Designing a Minibinder Against the ChsH2 Zinc Ribbon Protein

A phenylalanine on a loop of the target offered its aromatic ring to several binder side chains at once. Nearby lay a strand available for backbone pairing and a broad hydrophobic surface. The target was a bacterial ChsH2 rubredoxin-like zinc ribbon domain-containing protein, and the binder an 85-residue miniprotein. All structures and effects on binding described here were computed, not observed.

Target sequence: MNPDDLLVLPGNWNFDYRYFAGATASRFFAELRDNRRIMGRRCPSCRRLLIPARSYCDACYVETGDWEEAGLEGTVEAFAIIATQFPGLPEPPLVIGFVTLDGADSAILNFVRGVDLSDVEAAGRRLFEQTRVRVVFAGDPQGRITDFHFVPVNQRTS

Starting binder sequence: MEEFDLKNISGMSFEEFLKELKKYFEENGIDFEEYAKTAFETGTFVVGGIYIYFKKKPKKEEDPMERVYKILKMLNLFIIRYILN

Predicted complex (target, then binder):
């Protein structure tokens, strides 16, 4: 990995690695694996609940504080459909949702399942109209980000 | 919106893909800011078989380029996490 190759996205790649390698990351994945909780930490400066849990606030550059649990439904901010095979990823097409879980102030990403991907452009149009998803936990969690995924929710409450 | 033409992306990691995308924009004189703004106005950013759909057009005070950067960064980080985990 070469940070200089990411001048459009400088330095944040190295910062993000440290996030996912420390004690905060360990507790986040342990809570996910063992307790089916998606945990965040609250920035003491901007007061955002940062999910997944991070030891630093990326906007304020201060250490985060209290641990808090997110909701298990969320609002979709964006979708990515990956139609090209990348090494290390599952076979395409794949859908990755950018989701702000209820109570959270940052998006968390994961695969979205339960979407008909036989026609990528049609799927994109349907997903564009999709507002809500829910968390589905893996039956055999391994301490990995894929210990959960998202599925669309047909919400009619207003 | 013009699709990015990558002749040699077979076997390329997502990080390598982002590097080549940056190089492609630089070599072709494409202003990434204008490209991102156009993508945000249409609601779709399409490059190299990746389709990113934005849920809402930017509000007048929102910087579309910063949002595209954030989305690409988050996607790359998720993919790295998936591959390493």
């Amino acid at each position: 990995m070469n940070p200089d190759d990411l001048l459009v996205l400088p330095g944040n790649w190295n910062f993000d690695y440290r996030y996912f390698a420390g004690a905060t990351a360990s507790r986040f994945f342990a809570e996910l694996r063992d307790n089916r909780r998606i945990m965040g930490r609250r920035c003491p400066s901007c007061r955002r609940l940062l999910i997944p849990a991070r030891s630093y606030c990326d906007a304020c550059y201060v250490e985060t504080g209290d641990w808090e649990e997110a909701g298990l439904e969320g609002t979709v901010e964006a979708f990515a459909i990956i139609a090209t095979q990348f090494p290390g990823l599952p076979e395409p097409p794949l859908v990755i949702g950018f989701v702000t879980l209820d109570g959270a102030d940052s998006a968390i990403l994961n695969f979205v399942r339960g979407v008909d991907l036989s026609d990528v452009e049609a799927a994109g149009r349907r997903l564009f109209e999709q507002t809500r998803v829910r968390v589905v936990f893996a039956g055999d969690p391994q301490g990995r980000i894929t210990d959960f995924h998202f599925v669309p929710v047909n919400q009619r409450t207003s | 919106m013009e699709e990015f033409d990558l002749k040699n992306i077979s076997g390329m990691s997502f990080e390598e893909f982002l590097k080549e995308l940056k190089k492609y924009f630089e070599e072709n004189g494409i202003d990434f800011e204008e490209y991102a703004k156009t993508a945000f106005e249409t609601g779709t950013f399409v490059v190299g078989g990746i389709y990113i759909y934005f849920k809402k057009k930017p509000k007048k005070e929102e910087d579309p380029m910063e949002r595209v950067y954030k989305i690409l960064k988050m996607l790359n980080l998720f993919i790295i996490r998936y591959i390493l985990n």

Initially, binder Phe14, Phe17 and Ile50 met that ring, target Phe86. The binder's second strand paired with target Phe79 and Ile81, while its third helix lay across target Ile96, Phe98, Leu109 and Phe111. Each step mutated the current lead, the best binder so far, and was judged against it.

Step 1. Ile80Thr/Tyr82Phe altered the third helix, where Ile80 grazed target Tyr17 and Tyr82 rested against target Leu89, Pro90, Phe111 and Thr146. Predicted binding was weaker, and the pair was dropped. Phe82 kept the same partners and Thr80 had none, but the binder shifted, taking its Phe14 and Phe17 off target Phe86. Either mutation could have been responsible.

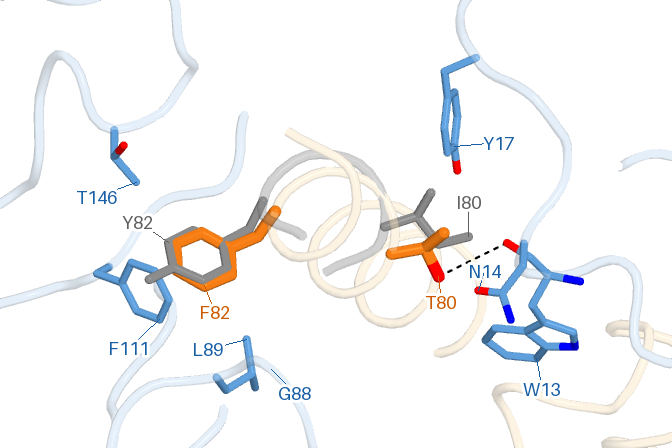
Ile80Thr/Tyr82Phe near target Tyr17, Leu89, Phe111 and Thr146, with old side chains gray, new ones orange and target residues blue. The close-ups each come from a single predicted structure, whose polar contacts are dashed; the text counts only contacts that most of the models share.

Step 2. Leu6Phe enlarged a loop residue that had no stable contact with the target. The mutation was computed to be unfavorable and was discarded. Phe6 reached target Phe86, but the binder moved and its Phe14 and Phe17 lost that ring, suggesting that the new contact displaced existing ones.

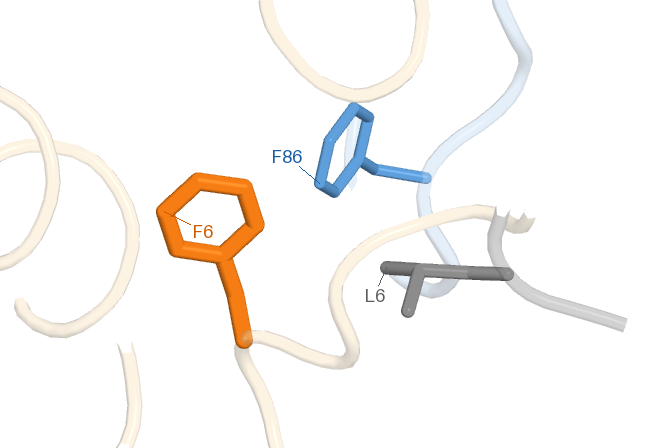
Leu6Phe beside target Phe86, with the old binder superimposed on the new pose.

Step 3. Tyr69Thr removed a third-helix ring that touched target Leu9. Predicted binding was essentially unchanged, so the starting design remained the lead. In a shifted pose, Thr69 met target Trp13, and other contacts were both gained and lost. The tyrosine appeared dispensable.

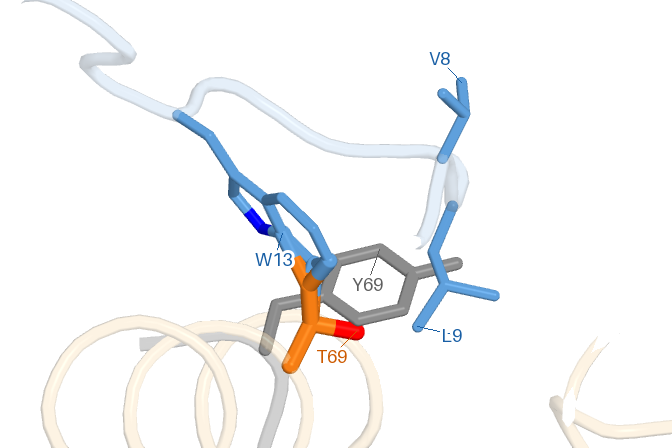
Tyr69Thr with target Val8, Leu9 and Trp13.

Step 4. Phe14Leu/Arg81Leu replaced a first-helix partner of target Phe86 and a third-helix arginine lying against target Phe20, Phe29 and Ile145. This variant was less likely to bind, by the model, and was set aside. Leu14 made no lasting contact, Leu81 retained only target Ile145, and binder Asn85 lost its backbone hydrogen bond to target Arg144. Leucine may have lacked the necessary reach at either position.

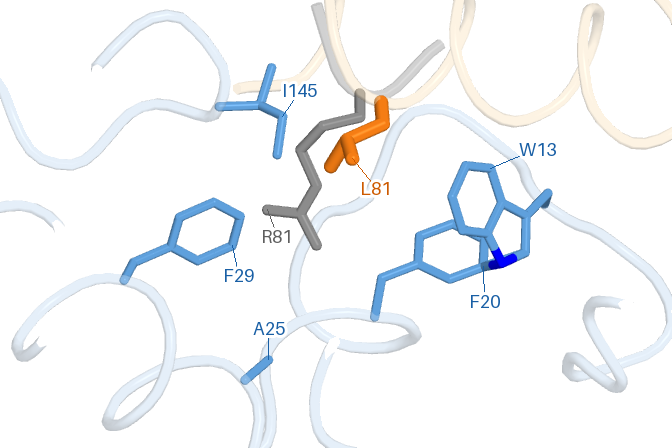
Arg81Leu with target Phe20, Phe29 and Ile145.

Step 5. Tyr51Thr/Asn76His changed a second-strand residue that paired with target Ile81 and touched target Val120, along with a third-helix neighbor of target Trp13. The pair was predicted to strengthen binding and was carried forward. Thr51 kept the backbone pairing but left Val120, and His76 had no consistent partner. As the binder repositioned, its Leu77 reached target Tyr19 and its Ile83 reached target Leu89, while its Phe14 and Phe17 left target Phe86. Threonine's preference for strands may have helped, but neither mutation was tested alone.

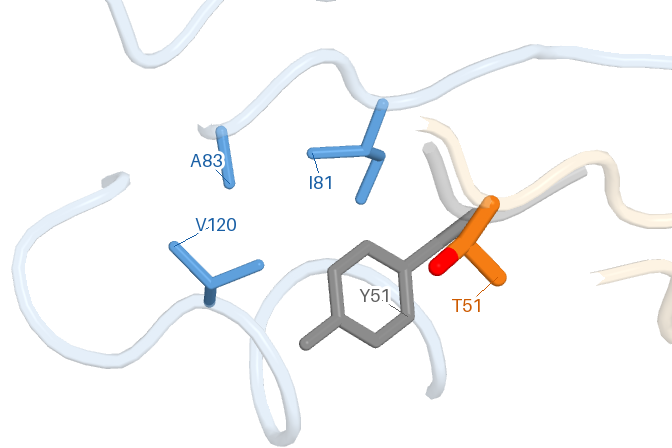
Tyr51Thr with target Ile81, Ala83 and Val120.

Step 6. Leu6Phe was applied to the current lead, in which Leu6 now touched target Phe86. The mutation was predicted to be harmless, but offered no gain and was not kept. Phe6 met the same ring, so either hydrophobic side chain apparently served in this pose.

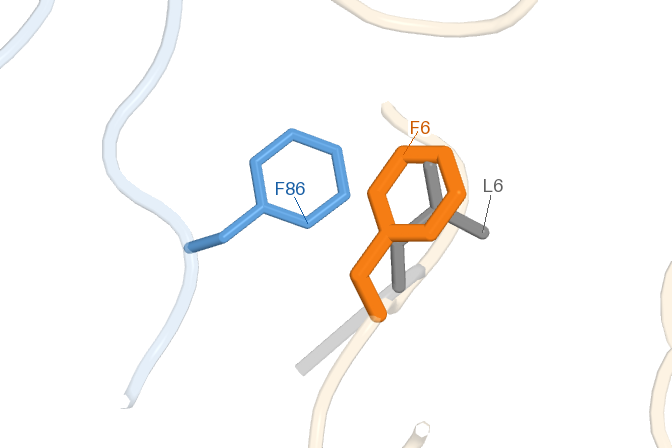
Leu6Phe next to target Phe86.

Step 7. Leu6Ala/Ile80Phe shortened that partner of target Phe86 and enlarged a helix residue that brushed target Phe20. Together they were predicted to weaken binding, and the lead stood. Neither new side chain held a contact. The binder shifted, separating its Leu75 from target Ala80 and its Arg81 from target Phe29. Alanine was probably too short to reach Phe86, although the bulk at position 80 may also have mattered.

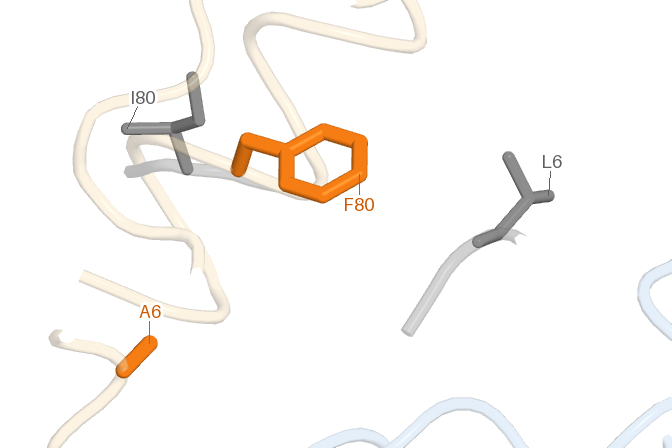
Leu6Ala/Ile80Phe, with the old binder superimposed on the new pose and no target residue near enough to draw.

Step 8. Tyr53Phe/Ile71Phe changed a strand tyrosine nestled among target Phe79, Ile81, Gly124 and Phe128, and a third-helix isoleucine against target Phe98. The combination was computed to be unfavorable and was rejected. Phe53 traded target Gly124 for Val120, and Phe71 added target Ala78. However, binder Lys55 lost target Val76 and Phe79 and its hydrogen bond to the Phe128 backbone, which may have outweighed the added packing.

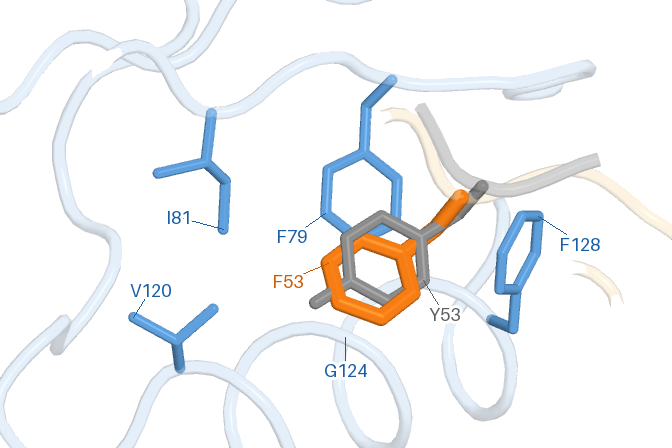
Tyr53Phe among target Phe79, Ile81, Val120, Gly124 and Phe128.

Step 9. Lys73Arg exchanged a third-helix lysine that had no persistent target partner in the current lead. Predicted binding stayed about the same, and lysine was retained. Arg73 formed a salt bridge with target Asp16. Such pairs often yield little at a protein surface, where water competes for both charges, and that may have applied here.

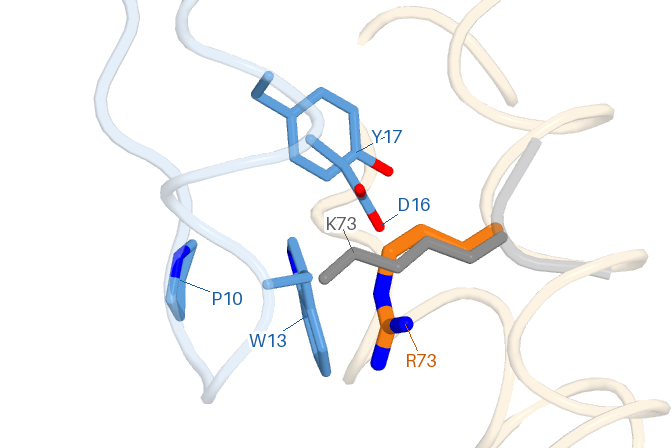
Lys73Arg with target Trp13, Asp16 and Tyr17.

Step 10. Gly11Leu/Phe78Leu altered a loop glycine with no regular target contact and a third-helix ring seated among target Ile96, Leu109, Asn110, Phe111 and Ile145. Predicted binding was far weaker, and both were discarded. Leu11 found no partner, Leu78 lost target Asn110 and Phe111, and binder Leu75 lost target Ala80 and Ile96. An underfilled hydrophobic pocket was the likeliest cause, though replacing a flexible glycine could also have strained the loop.

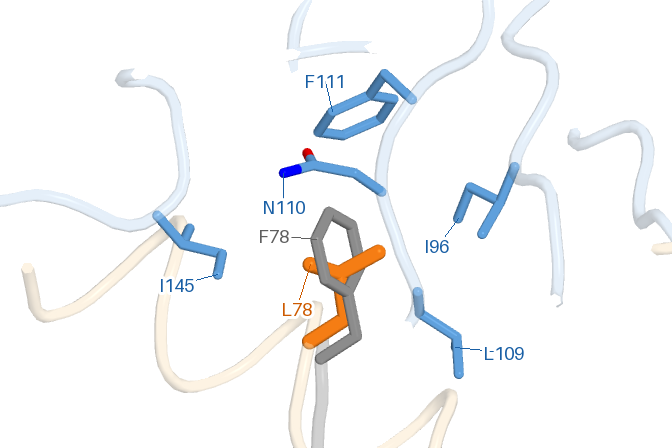
Phe78Leu among target Ile96, Leu109, Asn110, Phe111 and Ile145.

Step 11. Phe54Asn replaced a second-strand ring that only skimmed target Phe128. The mutation was predicted to be helpful, and this design became the current lead. Asn54 lightly contacted target Glu77, Ala78 and Phe128, while binder Arg67 gained a salt bridge to Glu77 and a hydrogen bond to its backbone. Binder Lys56 gave up its own salt bridge to that glutamate. Removing the underused ring may have let the arginine approach.

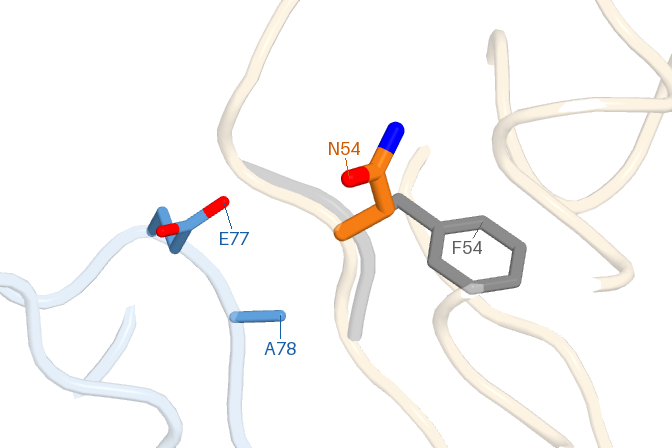
Phe54Asn with target Glu77 and Ala78.

Step 12. Lys7Glu/Lys56His changed two loop lysines, the first at the fringe of target Pro87 and the second paired through its backbone with target Glu77. By the model, this variant was less likely to bind, and it was dropped. Glu7 stayed marginal, His56 lost the pairing, and binder Arg67 lost both its links to Glu77. Disruption there was a plausible cause, but the charge reversal at position 7 could have contributed.

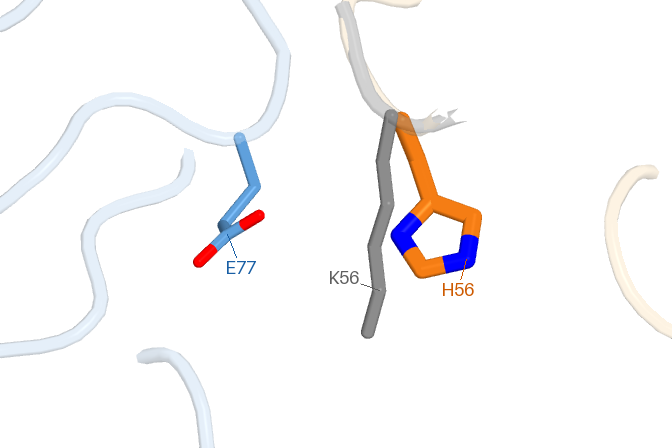
Lys56His beside target Glu77.

Step 13. Leu6Phe/Lys73Arg replaced the leucine against target Phe86 and a lysine that, in this lead, formed a salt bridge with target Asp16. The pair was computed to be neutral and was not adopted. Both new residues kept those partners, although binder Ile9 lost Phe86. Each probably just repeated its predecessor's role.

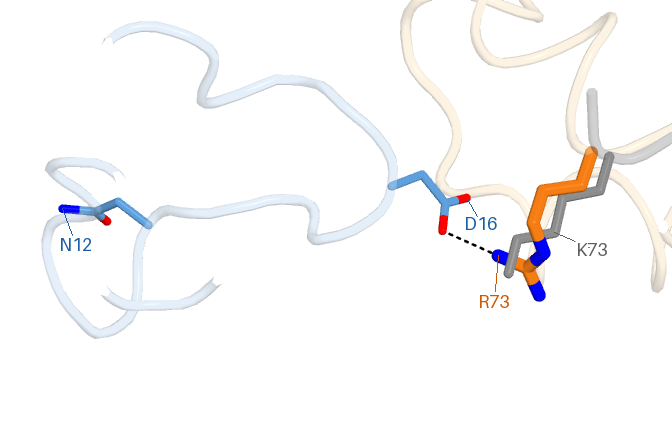
Lys73Arg with target Asn12 and Asp16.

Step 14. Leu6Phe/Gly49Asp combined the same exchange beside target Phe86 with mutation of a loop glycine whose backbone bonded to target Ala83. This was predicted to be harmful, and the lead was retained. Phe6 kept its partner, while Asp49 preserved the hydrogen bond and added target Thr84. The contacts did not clearly explain the result; aspartate may have restricted the backbone or brought an unpaired charge to the interface.

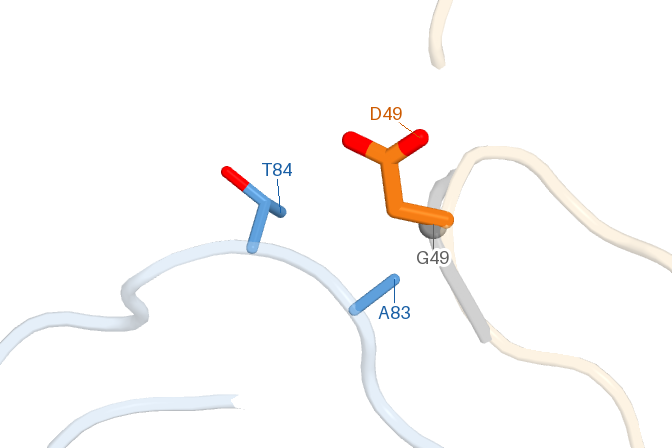
Gly49Asp with target Ala83 and Thr84.

Step 15. Leu6Phe alone replaced the leucine touching target Phe86. Predicted binding hardly changed, and leucine stayed. Phe6 held the ring while binder Ile9 lost it, as had also happened in step 14. That comparison pointed to Gly49Asp as the source of the earlier penalty.

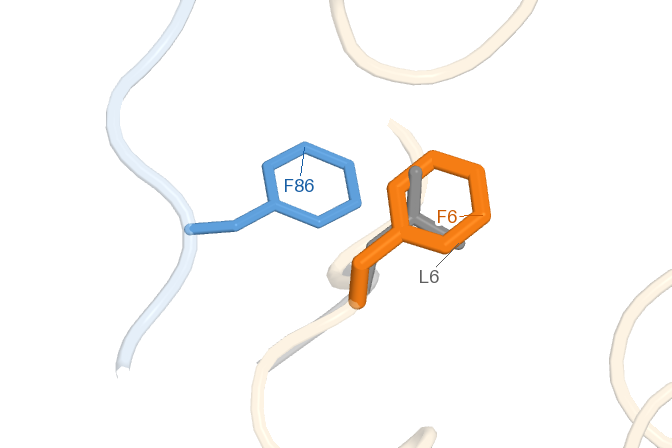
Leu6Phe alongside target Phe86.

The best design overall came from step 11 and carried Tyr51Thr/Phe54Asn/Asn76His. Its predicted binding was far stronger than that of the starting design, and its interface was modelled with confidence.

Final binder sequence: MEEFDLKNISGMSFEEFLKELKKYFEENGIDFEEYAKTAFETGTFVVGGITIYNKKKPKKEEDPMERVYKILKMLHLFIIRYILN

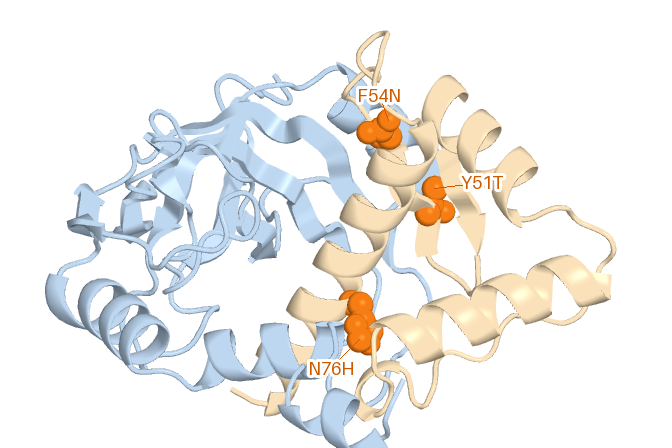
The final complex, with the target pale blue, the binder pale orange and the Tyr51Thr/Phe54Asn/Asn76His side chains as orange spheres.

For this target, the predictions favored a paired strand beside a hydrophobic helix. Binder Gly49, Thr51, Tyr53, Lys55 and Lys56 supplied backbone hydrogen bonds along target Glu77 to Ala83, with the positive binder Arg67 engaging Glu77. On the helix, binder Ile71, Met74, Leu75, Phe78 and Tyr82 covered the nonpolar surface, with an aromatic ring apparently preferred at 78. The long binder Arg81 reached target Phe20 and Phe29, and either leucine or phenylalanine at binder position 6 suited target Phe86 in the final pose. Small polar residues served at binder positions 51 and 54.

The predictions disfavored aspartate at binder position 49. With less certainty, because the mutations came in pairs, they also argued against leucine at 78 or 81, alanine at 6, histidine at 56, replacing Ile80, and placing phenylalanine at both 53 and 71. Extra contacts alone did not ensure stronger predicted binding, particularly when established ones were lost in exchange.